# Designing a minibinder against a Deinococcus ABM domain

The target is an ABM domain-containing protein from Deinococcus; the sequence used may represent only one domain of it. The binding site is a helical surface that mixes histidines and other polar residues with leucines and alanines.

Target sequence: MSPQSMLTSPQHPRRTTMVISHGTLSASAEHAAHLRQLLVHIAQATRQEDGCLLYLVSEDLSQPGHFLITEHWDNLGAMHTHLALPGVTQAIDALKHLNVTDLKITAYEAGEAINIMG

Starting binder, a helical miniprotein of 91 residues: SEEKEKIEKELEEIIKIYEKVRKEDREYTKKERKKVKKKAEKIIEAVEKEEEAEEEIKEDIKRLGRYIFEELLPLDVLLSLLIEKLKKLLQ

Computed backbone of the complex, before any changes:
């Protein structure tokens, strides 16, 4: 590969395709407190991972026990690496034991950011 | 059974630690974490010898015990799940 225009010119670094995702999940009142603990732990650990640009856990104020996970990843590969980590696979298994049966995660390749406000 | 009696004894000690830490609303101490790991190991050994319990429940208990040792998830969450599964096994 002759990388002169890509690798030897810092003015034009290779673009990666950023990924934005959200996940939804819920737990009964019996398990909600432990689910909150687990999700906070995962968010704190995930923010330390290479390629993680944002990882937020939100709870629906009108529906206690219902959560949204918002993620931004530098590229899809970083997200796949994250999903393969032992802590993440253990966390997903723990969700099953907390009777979380509705976990759904959808990811989208993002285009260029557009500043709407702020 | 003899194995269930061993499991029940260790479970009682784990519940004491779990309830104390939750009542005091604090983190587990290093000593408490070591004690829980030791008790989880004994539970797994007894569960493997207990042949009349449901296999799925035994596998869940062994997996939760491994997670406690690997320390990648919050201990409070893992203990709550382990206690739940052990009570089901002892029924």

One stretch of the site runs from target Glu30 to His41, and another from Pro86 to Leu98. The binder meets them mainly with helix 3, helix 4 and the connecting loop. All structures and binding changes described here are computed, not measured in the laboratory. Each trial makes one substitution in the incumbent, the best design so far, and is judged against it.

## The loop and the polar contacts

Trial 1 puts leucine in place of binder Pro74. With this substitution, binding is expected to fall far below that of the incumbent. The loop proline rests against target Leu38 and His41, whereas the leucine variant cannot be placed on the target with confidence. Leucine is also nonpolar, so the loss may reflect proline's compact shape or the restraint its ring puts on the backbone.

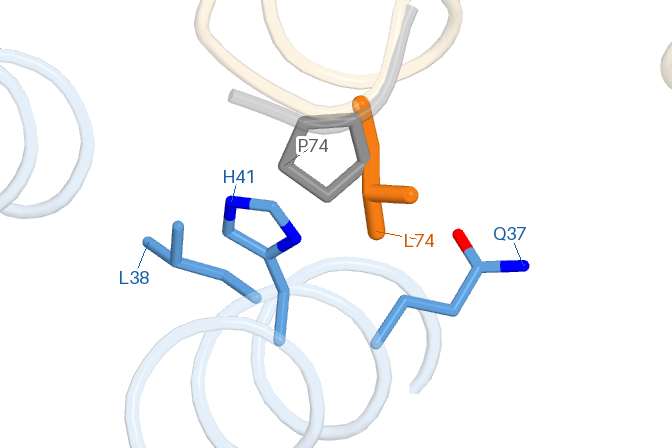
Leucine in place of Pro74 near target Gln37, Leu38 and His41, with the old side chain gray, the new one orange and target residues blue. Only one of the repeated predictions is pictured each time, with dashes for its possible hydrogen bonds; the discussion ignores those that don't recur across predictions.

Trial 2 puts glutamine in place of binder Arg22, in helix 1. The binder's predicted hold on the target is essentially unchanged. Arginine forms a hydrogen bond with target His34, while the shorter glutamine makes no lasting contact. That bond appears dispensable, and the starting design remains the incumbent.

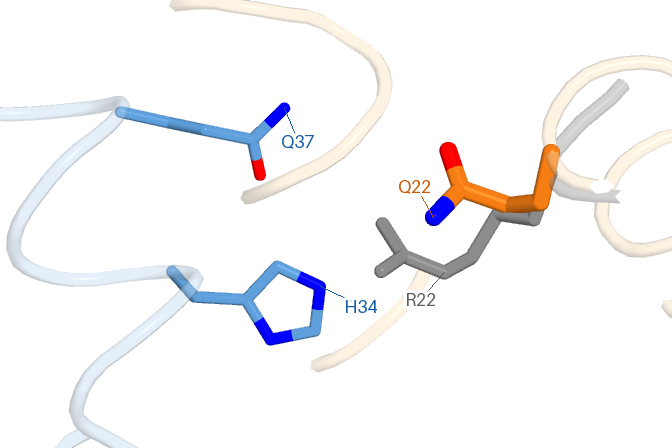
Glutamine in place of Arg22, with target His34 and Gln37.

Trial 3 puts lysine in place of binder Arg63, in helix 3. In predicted binding, the variant is about level with the incumbent. Arginine forms a salt bridge with target Asp93; lysine keeps the positive charge but only grazes that residue. A well-formed ion pair seems to add little here, and arginine stays.

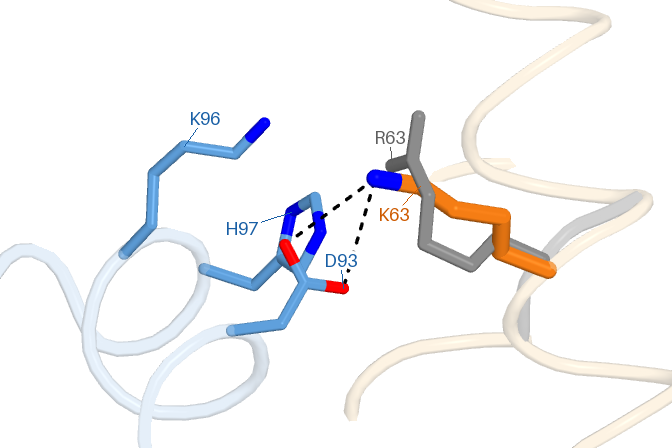
Lysine in place of Arg63, with target Asp93, Lys96 and His97.

## The face of helix 4

Trial 4 puts isoleucine in place of binder Leu81. The prediction points to a gain in affinity. Both side chains lie against target Ala94, His97 and Leu98, so the contacts alone do not explain the gain. Isoleucine branches closer to the backbone and may fit this largely nonpolar patch more snugly. The Ile81 variant becomes the incumbent.

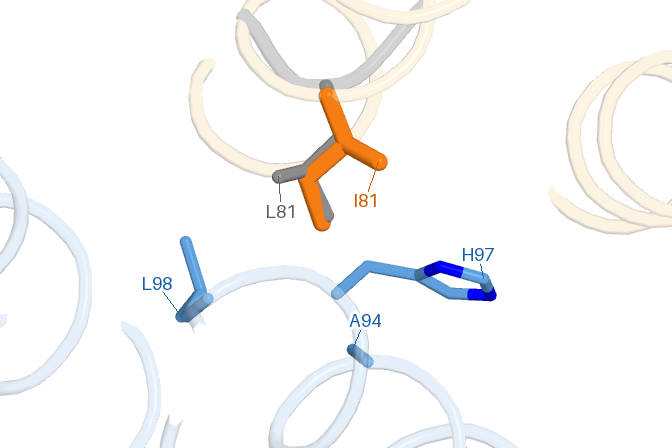
Isoleucine in place of Leu81, with target Ala94, His97 and Leu98.

Trial 5 puts glutamate in place of binder Val77. Incorporating it is predicted to reduce affinity sharply. In the incumbent, valine sits against target His34 and Gln37; with glutamate, no reliable binding arrangement emerges. The longer, charged side chain probably has to shed water in a space suited to a small hydrocarbon group. Valine is retained.

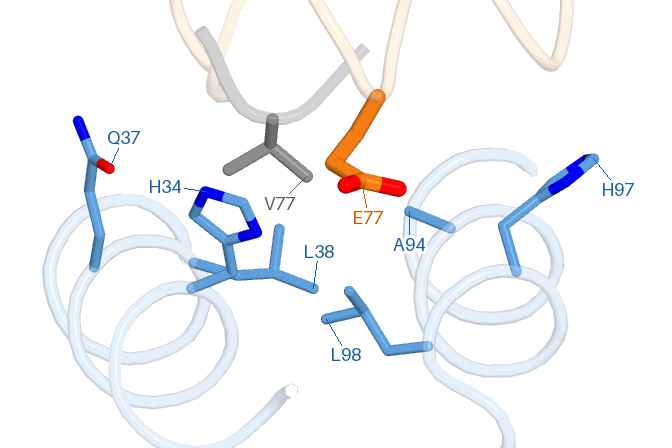
Glutamate in place of Val77, with target His34, Gln37, Leu38, Ala94, His97 and Leu98.

## The loop between helices 3 and 4

Trial 6 puts glycine in place of binder Pro74. If the binder takes on this substitution, its predicted engagement with the target is severely impaired. Proline touches target His41 in the incumbent, but the glycine variant has no well-defined position on the target. Glycine removes the ring and frees the backbone. Together with the leucine result, this suggests that side-chain bulk alone is not the issue.

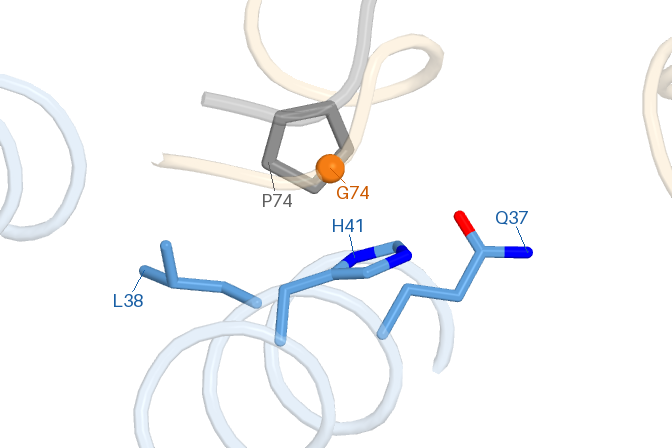
Glycine in place of Pro74, with target Gln37, Leu38 and His41.

Trial 7 puts alanine in place of binder Leu73. Binding is expected to decrease greatly relative to the incumbent. Leucine nestles against target Gln90 and Ala91, and trimming it to a methyl group leaves the modelled complex uncertain. The likely cause is the loss of nonpolar surface that anchors the loop.

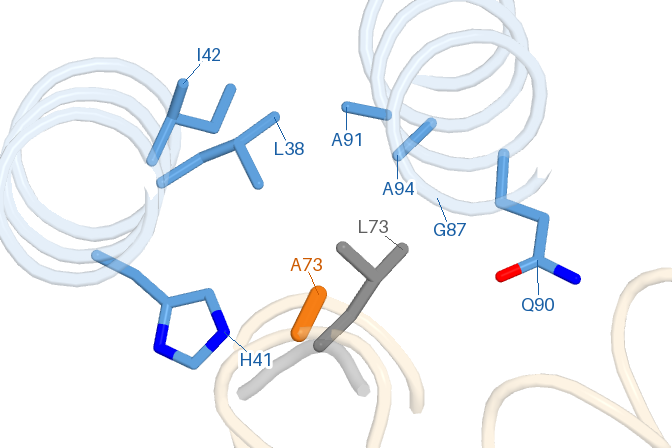
Alanine in place of Leu73, with target residues including Leu38, Gln90 and Ala91.

Trial 8 puts isoleucine in place of binder Leu73. The modelled hold on the target stays about the same. Isoleucine keeps leucine's contacts with target Gln90 and Ala91 and also reaches Leu38, which binder Pro74 now touches again. Matching leucine's size and nonpolar character seems sufficient, but the added contacts bring no evident benefit, so Leu73 stays.

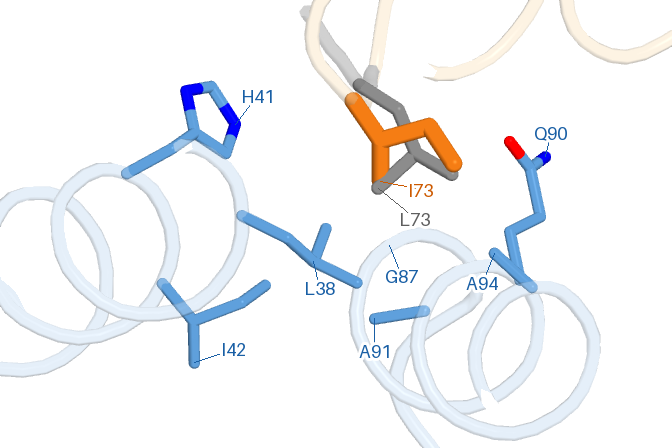
Isoleucine in place of Leu73, with target residues including Leu38, Gln90 and Ala91.

Trial 9 puts proline in place of binder Leu73. Predicted binding is much poorer. Where leucine meets target Gln90 and Ala91, the proline variant yields no trustworthy placement. Proline has less reach than leucine and may also distort the loop, so a residue that suits one loop position need not suit its neighbor.

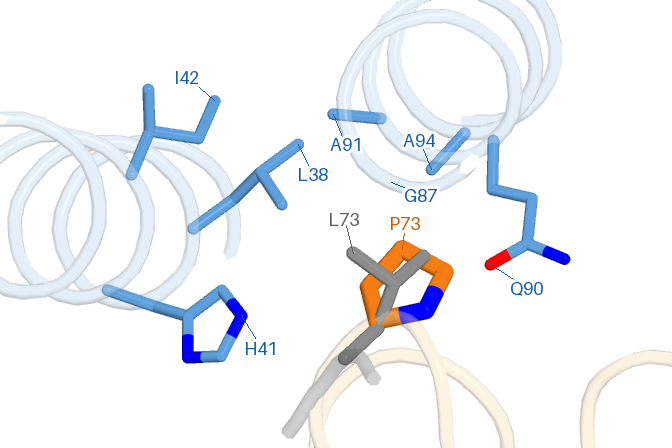
Proline in place of Leu73, with target residues including Leu38, Gln90 and Ala91.

Trial 10 puts asparagine in place of binder Pro74. The calculation signals a large loss of affinity. Proline's contact with target His41 gives way to a complex too uncertain to interpret. A larger nonpolar residue, a minimal one and a polar one have now all fared badly here, which suggests a need for proline's particular shape and rigidity. The Ile81 variant is still the incumbent.

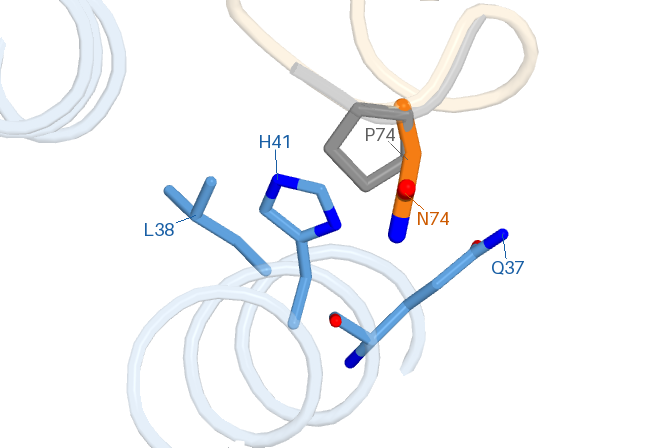
Asparagine in place of Pro74, laid onto the earlier design's pose, with target Gln37, Leu38 and His41.

## Helix 3 and the helical framework

Trial 11 puts phenylalanine in place of binder Leu64, in helix 3. This substitution is predicted to boost affinity. Leucine makes no persistent contact with the target, whereas phenylalanine lies against target Asp93, Ala94 and His97. Elsewhere, binder Asp76 gains a hydrogen bond to target Gln37. The larger, flat ring plausibly bridges a gap and extends the patch that Ile81 already covers. The design carrying Phe64 and Ile81 becomes the incumbent.

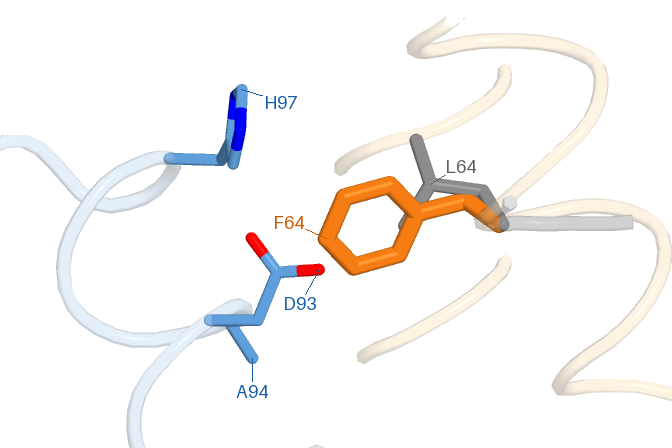
Phenylalanine in place of Leu64, with target Asp93, Ala94 and His97.

Trial 12 puts glutamate in place of binder Lys38, in helix 2. Engagement with the target is predicted to be preserved. Neither side chain makes a lasting contact with the target, which probably explains why reversing the charge matters so little. The substitution is not kept.

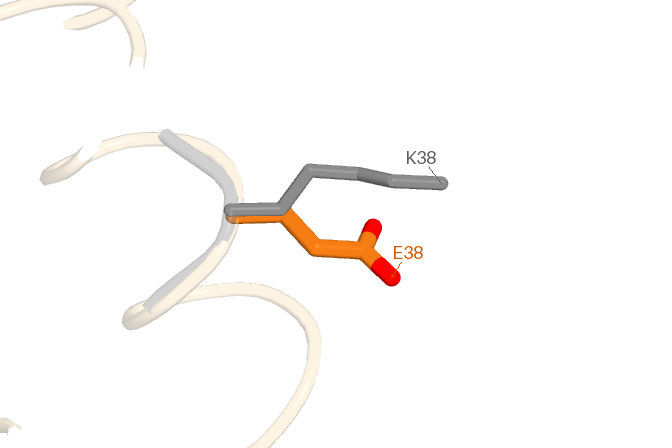
Glutamate in place of Lys38, with no target residue close enough to draw.

Trial 13 puts isoleucine in place of binder Val36, also in helix 2. Binding is expected to stay level with the incumbent. Both residues lie clear of the target, and the binder seems to absorb the extra carbon without consequence for the interface. Valine remains.

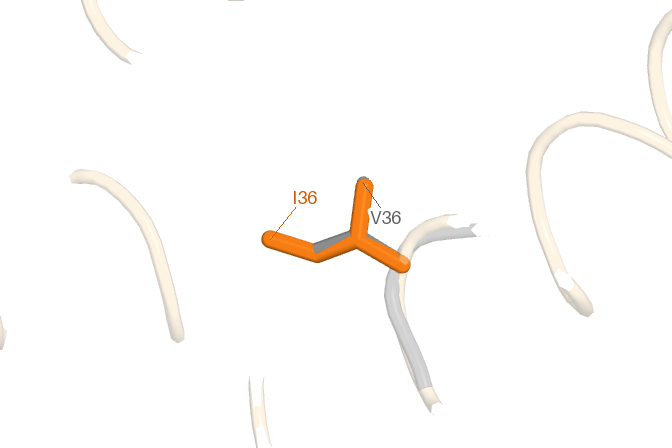
Isoleucine in place of Val36, with no target residue near enough to show.

Trial 14 puts lysine in place of binder Glu2, at the start of helix 1. The predicted hold is much as before. Neither residue engages the target, although the hydrogen bond between binder Asp76 and target Gln37 disappears. Its loss at no clear cost suggests that the gain in trial 11 owes more to the phenylalanine ring than to that bond. The incumbent stands.

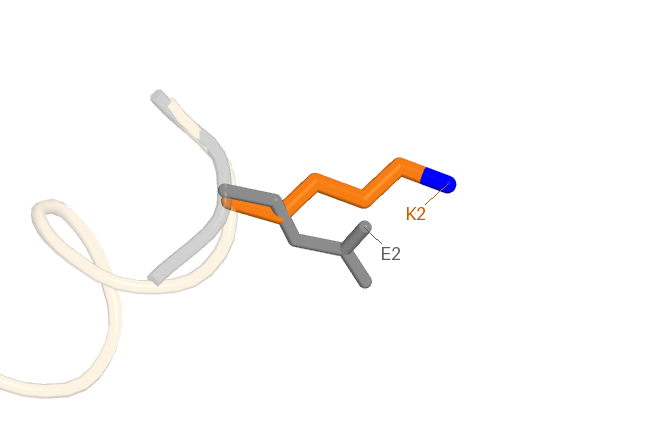
Lysine in place of Glu2, with no target residue within drawing range.

Trial 15 puts serine in place of binder Phe69, in helix 3. Computed binding is roughly unchanged. Although this position is close in sequence to the loop, neither side chain is in steady contact with the target. An aromatic ring apparently helps only where it meets the target surface. Phe69 is retained.

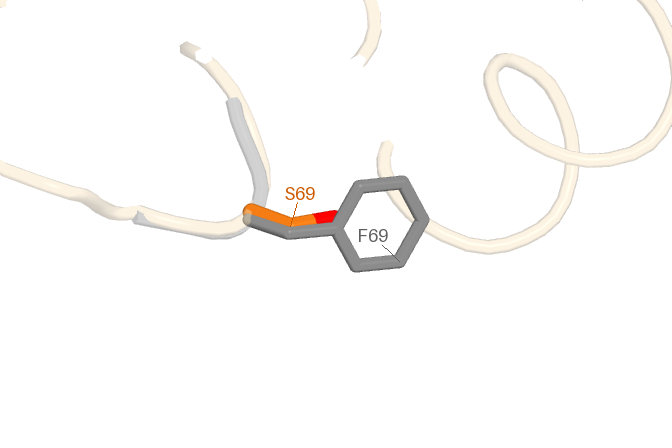
Serine in place of Phe69, with no target residue close enough to appear.

## The loop opposite target Gln90 and Ala91

Trial 16 puts methionine in place of binder Leu73. The prediction indicates a loss of affinity, though a smaller one than with alanine or proline. Methionine keeps leucine's contacts with target Gln90 and Ala91 and extends to Ala94, so touching more of the target does not guarantee a better design. Its flexible, unbranched chain may fill the space less well than leucine or isoleucine. The substitution is not carried forward.

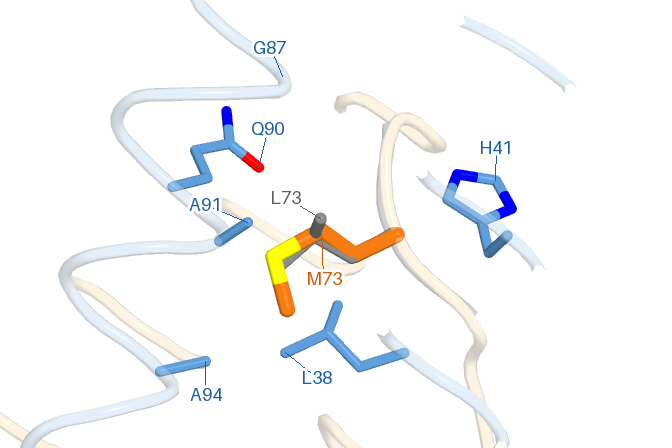
Methionine in place of Leu73, with target residues including Gln90, Ala91 and Ala94.

## What the target wants from a binder

The best design overall carries isoleucine in place of Leu81 and phenylalanine in place of Leu64, and it is predicted to bind far better than the starting design.

Final sequence: SEEKEKIEKELEEIIKIYEKVRKEDREYTKKERKKVKKKAEKIIEAVEKEEEAEEEIKEDIKRFGRYIFEELLPLDVLLSILIEKLKKLLQ

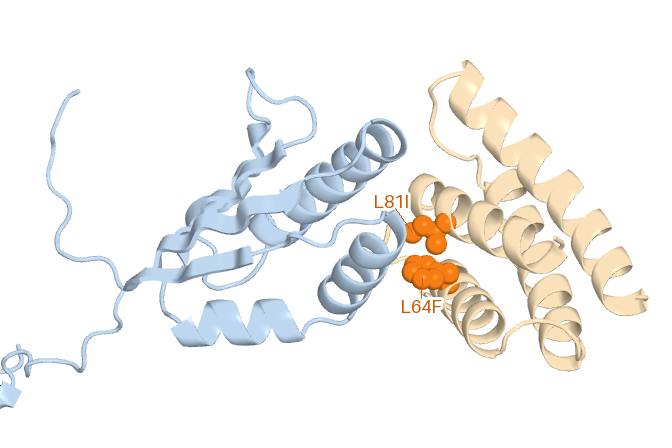
The whole final complex, with the target pale blue, the binder pale orange and the side chains that differ from the start as orange spheres.

In this confidently modelled complex, binder Tyr67 and Glu70 form hydrogen bonds with target Asp93 and Gln90, respectively, and the backbone of binder Leu72 bonds to target His41. Binder Glu84 lies near the like-charged target Glu30. No trial tests these positions, so their importance is unknown.

The predictions favor well-fitted nonpolar side chains at the heart of the interface. Around target Ala94 and His97, they favor phenylalanine at binder position 64 and isoleucine at 81. In the loop, they favor leucine or isoleucine at 73, against target Gln90 and Ala91, and proline at 74, against target Leu38 and His41. Valine suits position 77, beside target His34. The polar contacts of binder Arg22 and Arg63 appear negotiable, and the substitutions tried away from the target offer no predicted gain. The changes to avoid are replacing Pro74, introducing glutamate at 77, and giving position 73 a short or unbranched side chain.